# Designing an antibody against thioredoxin

Target, thioredoxin from Methanotrichaceae (its residues carry no prefix): MRSQDERAAFPEVVLTEFYTEACGFCREEAMILEELAEVFARKVEFRRIDAQVEGRLAEEQVVFNVPTLILERDGELVERFNGFVAGERLERAIRDALR

Starting Fv (heavy chain H: and light chain L:, each numbered sequentially): VH: EVKLEESGGGLVQPGGSMKLSCAASGFKFKAYDMDWVRQSPEKGLEWVAEISRSSNDGAIHYAESVKGRFTVSRDDSKSSVYLQMNSLRAEDTGIYYCSGIQLYYWGQGTLVTVSA VL: QVVLTQSPGIMSASPGEKVTITCSASSSLYNIYWFQQKPGTSPKLWIYSTSMLLSGVPARFRGSGSGTSYSLTISRMEAEDAATYYCQQNENFPFTFGGGTKLEIK

However plausible, the structures and binding effects described here are computed predictions, not measurements.

## Candidate 1

Does changing H:serine 55 to phenylalanine and L:serine 55 to glycine sacrifice binding strength?

Result: Yes, predicted strength falls, so the starting antibody remains the working design. H:Ser55 hydrogen-bonds to Glu79 and Arg89, and the L:Ser55 backbone to Glu59. Phenylalanine may crowd its polar site, but no reliable structure emerges to confirm this.

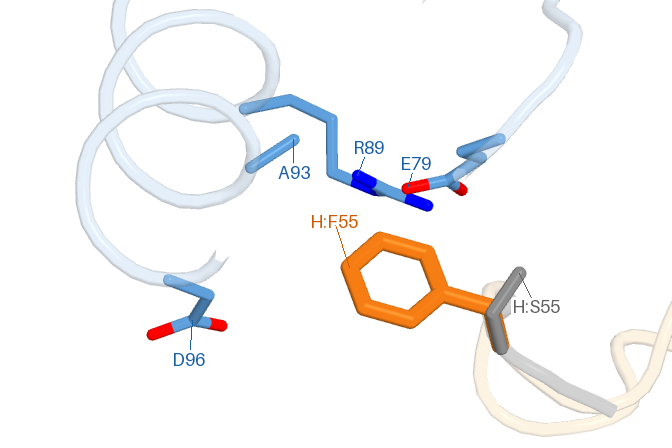
H:serine 55 (gray) to phenylalanine (orange), with target Glu79 and Arg89 in blue. Only one of the repeated predictions is pictured each time, with dashes for its possible hydrogen bonds; a bond that most other predictions lack is treated as absent in the text.

## Candidate 2

How does changing H:arginine 53 to asparagine, H:serine 55 to glycine and H:glutamine 102 to threonine affect the binder?

Result: It probably far outperforms the working design, and replaces it. H:Asn53 gives up a salt bridge to Glu79 but keeps the hydrogen bond to the Arg80 backbone, and removing the positive charge plausibly relieves repulsion from Arg89. The H:Gly55 backbone bonds to Glu79 and Arg89, while H:102 moves its packing from Asn82 to Asn65. The binder also shifts, so credit cannot be divided.

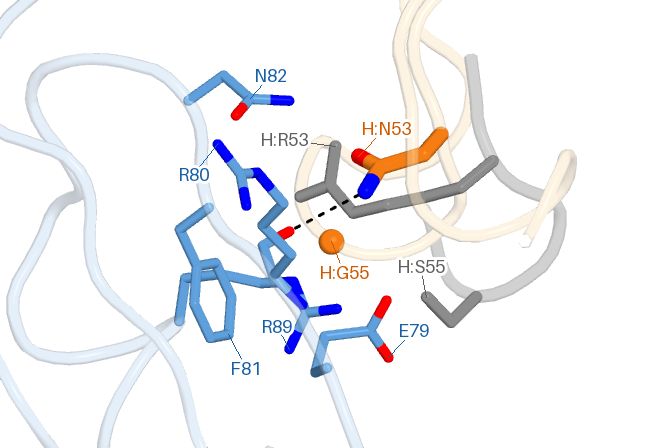
H:arginine 53 to asparagine and H:serine 55 to glycine, with Glu79, Arg80 and Arg89.

## Candidate 3

Could you tell me whether changing H:tyrosine 32 to phenylalanine and L:serine 51 to asparagine improves affinity?

Result: Yes, predicted affinity improves, and both changes carry forward. Without its hydroxyl, the H:32 ring still rests against Arg80 and adds hydrophobic Val62. The longer L:Asn51 hydrogen-bonds to Gln52, which serine only grazes. Either could explain the gain.

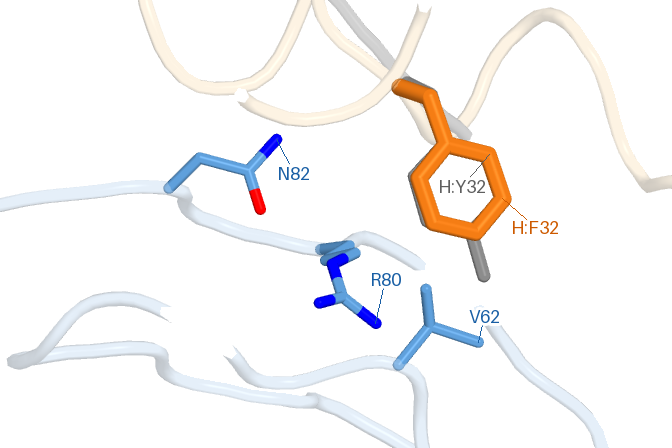
H:tyrosine 32 to phenylalanine, with Val62 and Arg80.

## Candidate 4

Does changing H:asparagine 53 to tryptophan, H:glycine 55 to aspartate and H:tyrosine 105 to aspartate sacrifice binding strength?

Result: Yes, predicted strength falls sharply. The working design's bonds from H:Asn53 to Arg80 and H:Gly55 to Glu79 are at stake, along with H:Tyr105's faint contact with Val62. The new arrangement is uncertain, but tryptophan may be too bulky, and H:Asp55 may repel Glu79.

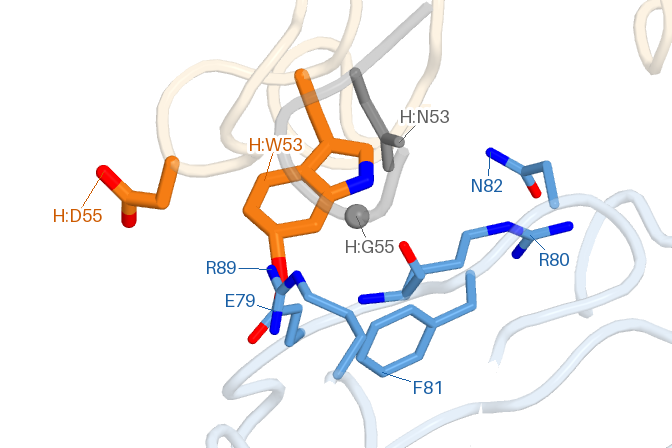
H:asparagine 53 to tryptophan and H:glycine 55 to aspartate, with Glu79 and Arg80.

## Candidate 5

How does changing L:tyrosine 48 to aspartate and L:methionine 52 to glycine affect the binder?

Result: It probably falls far below the working design. The original side chains lie against Phe64 and Gln52, respectively. Both replacements offer less packing surface, a likely cost, although the complex cannot be modelled with confidence.

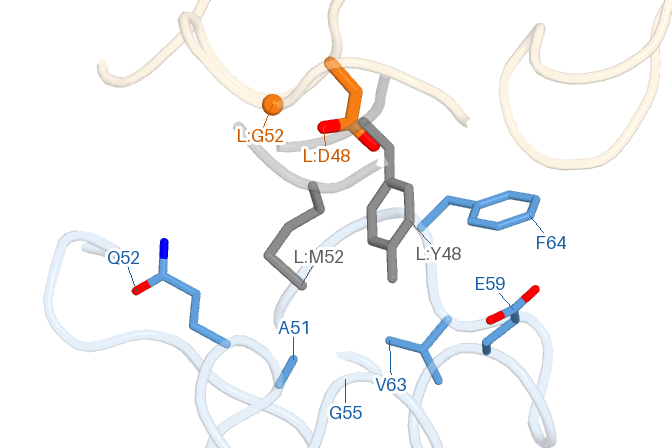
L:tyrosine 48 to aspartate and L:methionine 52 to glycine, with Gln52 and Phe64.

## Candidate 6

Would changing H:phenylalanine 32 to valine, L:tyrosine 48 to phenylalanine and L:leucine 53 to arginine improve affinity?

Result: No, predicted affinity drops steeply. H:Val32 loses Val62 and scarcely reaches Arg80. L:Phe48 still meets Phe64, and L:53 has no lasting contact before or after, so the missing H:32 ring is a plausible but unproven cause.

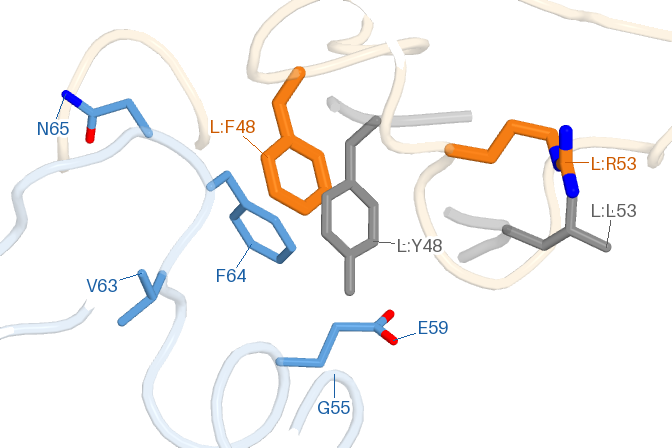
L:tyrosine 48 to phenylalanine and L:leucine 53 to arginine, with Glu59 and Phe64.

## Candidate 7

Does changing H:tyrosine 104 to proline sacrifice binding strength?

Result: No, predicted strength improves, and proline joins the working design. It keeps tyrosine's contact with Phe64 but gives up Val62. Elsewhere, L:Tyr30 and L:Glu91 settle against Phe25, and H:Gly55 regains a bond to Arg89. Proline's rigid ring may shape the CDR-H3 loop so that the antibody seats better.

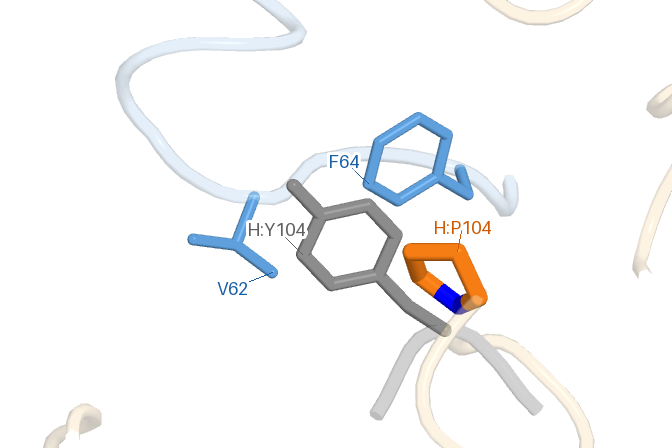
H:tyrosine 104 to proline, with Val62 and Phe64.

## Candidate 8

How does changing H:serine 54 to alanine, L:tyrosine 30 to lysine and L:serine 49 to glutamine affect the binder?

Result: It probably underperforms the working design. Alanine lacks the hydroxyl that bonds to Glu79, and lysine keeps Phe25 but loses Gly24 and Glu28. The salt bridge from H:Asp57 to Arg92 also disappears. Closer packing of L:Gln49 against Phe64 and Asn65 apparently cannot compensate.

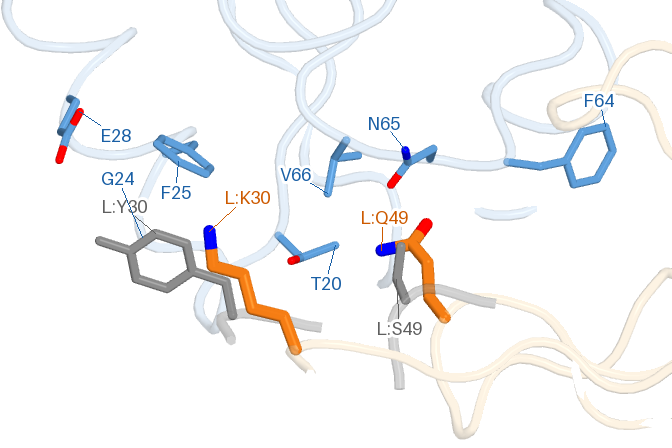
L:serine 49 to glutamine and L:tyrosine 30 to lysine, with Phe25, Phe64 and Asn65.

## Candidate 9

Can you say whether changing H:serine 54 to arginine, L:tyrosine 33 to leucine and L:methionine 52 to histidine improves affinity?

Result: No, modelled affinity drops. Arginine turns the Glu79 hydrogen bond into a salt bridge, and histidine adds a bond to the Gln52 backbone. Leucine, however, loses tyrosine's hold on Phe64 and Asn65. These mixed effects single out no cause.

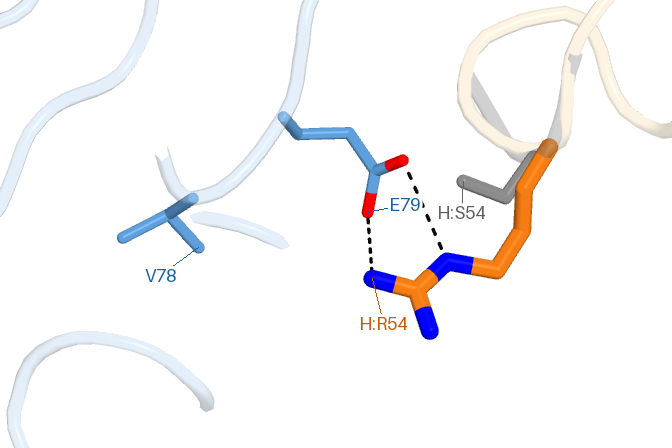
H:serine 54 to arginine, with Val78 and Glu79.

## Candidate 10

Does changing H:alanine 31 to leucine and L:tyrosine 30 to glutamate sacrifice binding strength?

Result: Yes, strength is expected to fall. Leucine reaches Leu77 but loses alanine's backbone bond to Asn82. Glutamate trades Phe25 and Glu28 for Cys23 and the Gly24 backbone. L:Glu91 also leaves Phe25, so uncovering that ring may contribute.

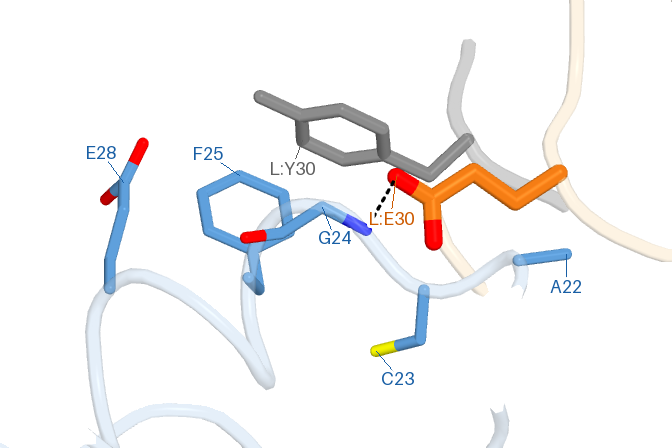
L:tyrosine 30 to glutamate, with Cys23, Gly24 and Phe25.

## Candidate 11

How does changing H:proline 104 to aspartate, H:tyrosine 105 to phenylalanine and L:tyrosine 30 to asparagine affect the binder?

Result: It probably underperforms the working design by a wide margin. Their packing against Phe64, Val62 and Phe25, respectively, dwindles to glancing contact. Charged aspartate is likely a poor partner for hydrophobic Phe64.

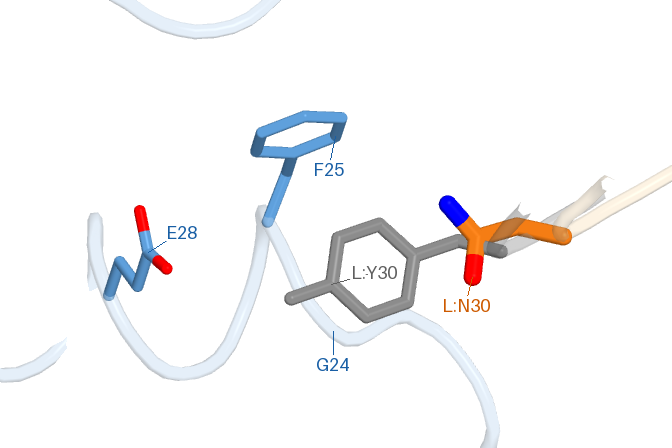
L:tyrosine 30 to asparagine, with Gly24, Phe25 and Glu28.

## Candidate 12

Would changing L:tyrosine 33 to lysine and L:asparagine 90 to isoleucine improve affinity?

Result: No, predicted affinity is about steady, and the working design stays. Lysine loses tyrosine's hydrogen bonds to the Phe64 backbone and Asn65, while L:90 only brushes Asn65 either way. Those bonds seem less important than they look.

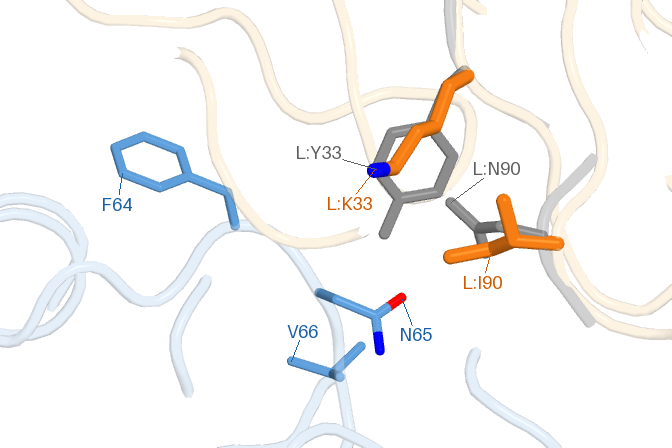
L:tyrosine 33 to lysine and L:asparagine 90 to isoleucine, with Phe64 and Asn65.

## Candidate 13

Does changing H:aspartate 33 to tyrosine and L:tyrosine 48 to histidine sacrifice binding strength?

Result: Yes, computed strength declines. H:Tyr33 touches Asn82 without aspartate's hydrogen bond. L:His48 stays against Phe64 but swaps a bond to Glu59 for one to the Phe64 backbone. Either lost bond could matter.

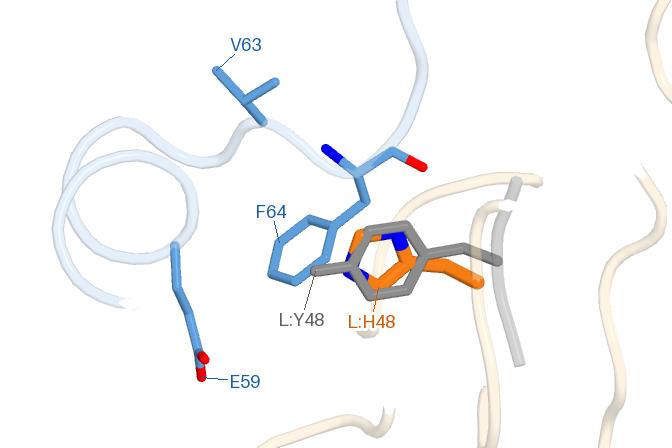
L:tyrosine 48 to histidine, with Glu59 and Phe64.

## Candidate 14

How does changing H:glycine 55 to histidine, H:leucine 103 to methionine and L:methionine 52 to asparagine affect the binder?

Result: It probably does far worse than the working design. Histidine bonds to the Val78 backbone, but H:Ser54 loses its bonds to Glu79 and Arg89, and H:Asp57 its salt bridge to Arg89. Added bulk may disturb this loop. Meanwhile, H:103 loses faint contact with Val62, and L:Asn52 loosens from Gln52.

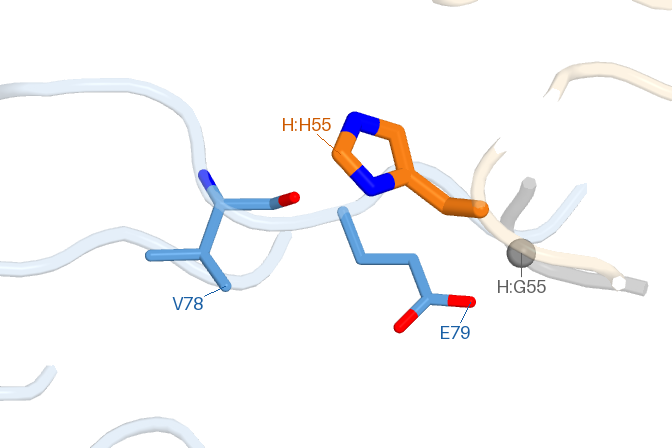
H:glycine 55 to histidine, with Val78 and Glu79, the old binder overlaid on the new pose.

## Candidate 15

Could you tell me whether changing H:aspartate 33 to asparagine, L:tyrosine 30 to aspartate and L:glutamate 91 to phenylalanine improves affinity?

Result: Yes, predicted affinity improves, and all three carry forward. H:Asn33 preserves the bond to Asn82, which H:Asn53 now also reaches. L:Asp30 leaves Phe25 and Glu28 to nestle against Ala22 and Cys23 and bond to the Gly24 backbone. L:Phe91 covers Phe25, where an aromatic ring plausibly suits better than glutamate.

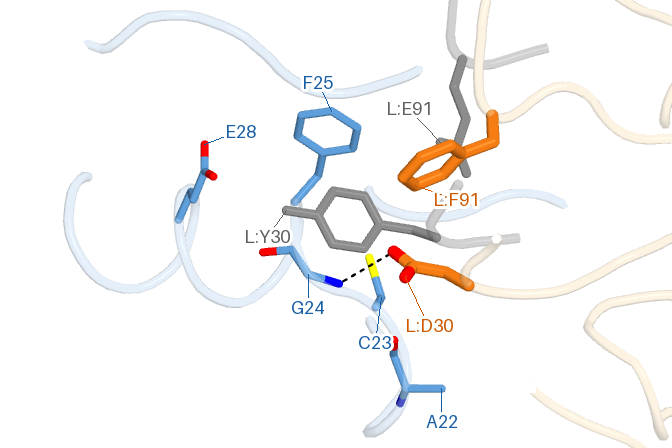
L:tyrosine 30 to aspartate and L:glutamate 91 to phenylalanine, with Cys23, Gly24 and Phe25.

## Candidate 16

Does changing L:tyrosine 33 to arginine sacrifice binding strength?

Result: No, predicted strength is roughly preserved, though the working design keeps tyrosine. Arginine retains the bond to the Phe64 backbone and loses the one to Asn65. L:Asn90 picks up Asn65, perhaps compensating.

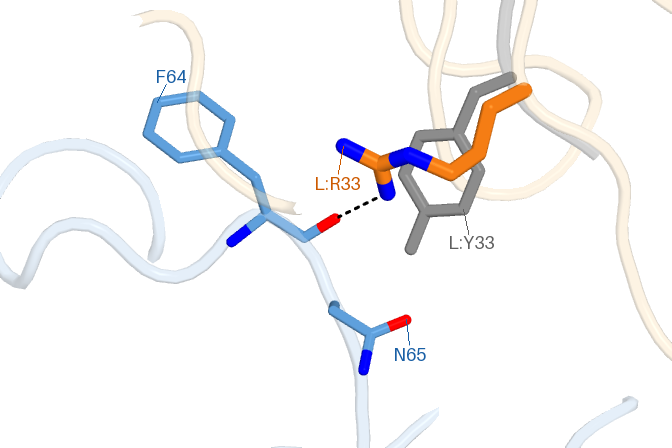
L:tyrosine 33 to arginine, with Phe64 and Asn65.

## Candidate 17

How does changing H:threonine 102 to histidine affect the binder?

Result: It probably matches the working design, and is not adopted. Threonine skims Phe64 and Asn65, whereas the larger histidine rests against Asn65. The added contact brings no evident benefit.

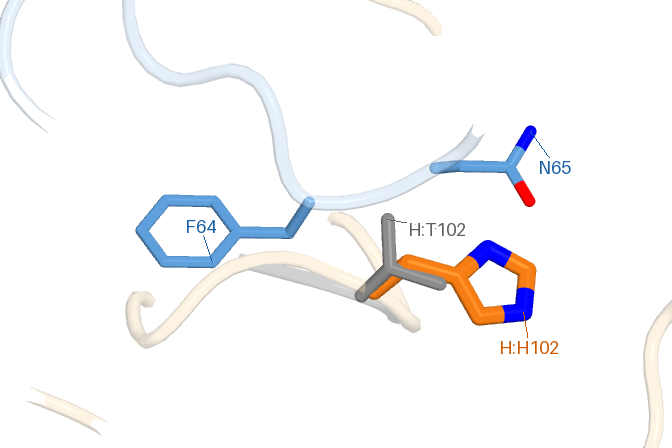
H:threonine 102 to histidine, with Phe64 and Asn65.

## Candidate 18

Would changing H:lysine 28 to aspartate, H:asparagine 53 to tryptophan and L:aspartate 30 to leucine improve affinity?

Result: No, predicted affinity drops greatly. Tryptophan leans on Val78 and Glu79, forfeiting asparagine's hydrogen bonds to Glu79, Arg80 and Asn82, and the binder shifts. Leucine exchanges Ala22, Cys23 and Gly24 for Phe25, while H:28 remains marginal. The broken polar network probably contributes.

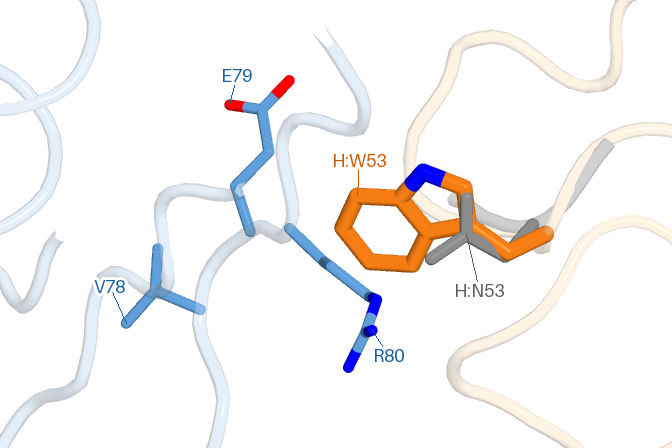
H:asparagine 53 to tryptophan, with Val78, Glu79 and Arg80, the old binder overlaid on the new pose.

## What the target wants

The best design is candidate 15, which also inherits the changes of candidates 2, 3 and 7 and is predicted to bind far better than the start.

Its sequence: VH: EVKLEESGGGLVQPGGSMKLSCAASGFKFKAFNMDWVRQSPEKGLEWVAEISNSGNDGAIHYAESVKGRFTVSRDDSKSSVYLQMNSLRAEDTGIYYCSGITLPYWGQGTLVTVSA VL: QVVLTQSPGIMSASPGEKVTITCSASSSLDNIYWFQQKPGTSPKLWIYSTNMLLSGVPARFRGSGSGTSYSLTISRMEAEDAATYYCQQNFNFPFTFGGGTKLEIK

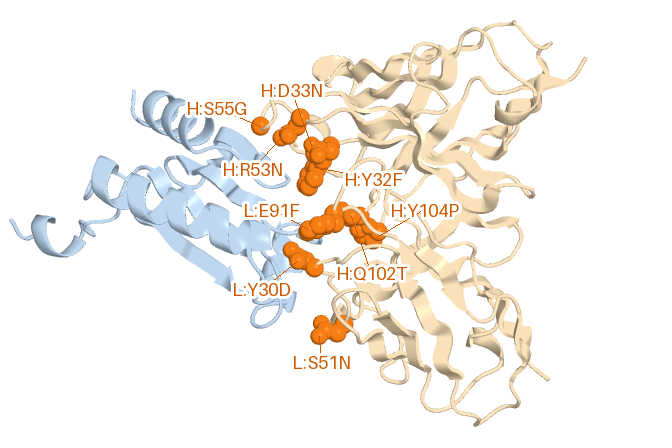
The final complex, with the target pale blue, the binder pale orange and side chains that differ from the start as orange spheres.

Along target Glu79 to Asn82 and at Arg89, the predictions favor compact hydrogen-bonding residues: H:Asn33, H:Asn53, H:Ser54 and the backbones of H:Ala31 and H:Gly55. Acidic H:Asp57 complements Arg89 and Arg92.

On hydrophobic patches they favor rings and nonpolar side chains: H:Pro104, L:Tyr48, L:Leu45 and L:Leu54 around Phe64, H:Phe32 against Val62, and L:Phe91 against Phe25. L:Asp30 bonds to the Gly24 backbone, a trade that may pay only while Phe25 stays covered. Gln52 takes a hydrogen bond from L:Asn51 and packing from L:Met52. Of the adopted changes, only proline is tested alone. H:102 accepts histidine, and L:33 basic residues, without gain.

The predictions discourage bulk at H:53 or H:55, aspartate at H:104, removing the H:32 ring, and replacing L:Tyr48 or L:Met52, although each warning rests on changes made in combination.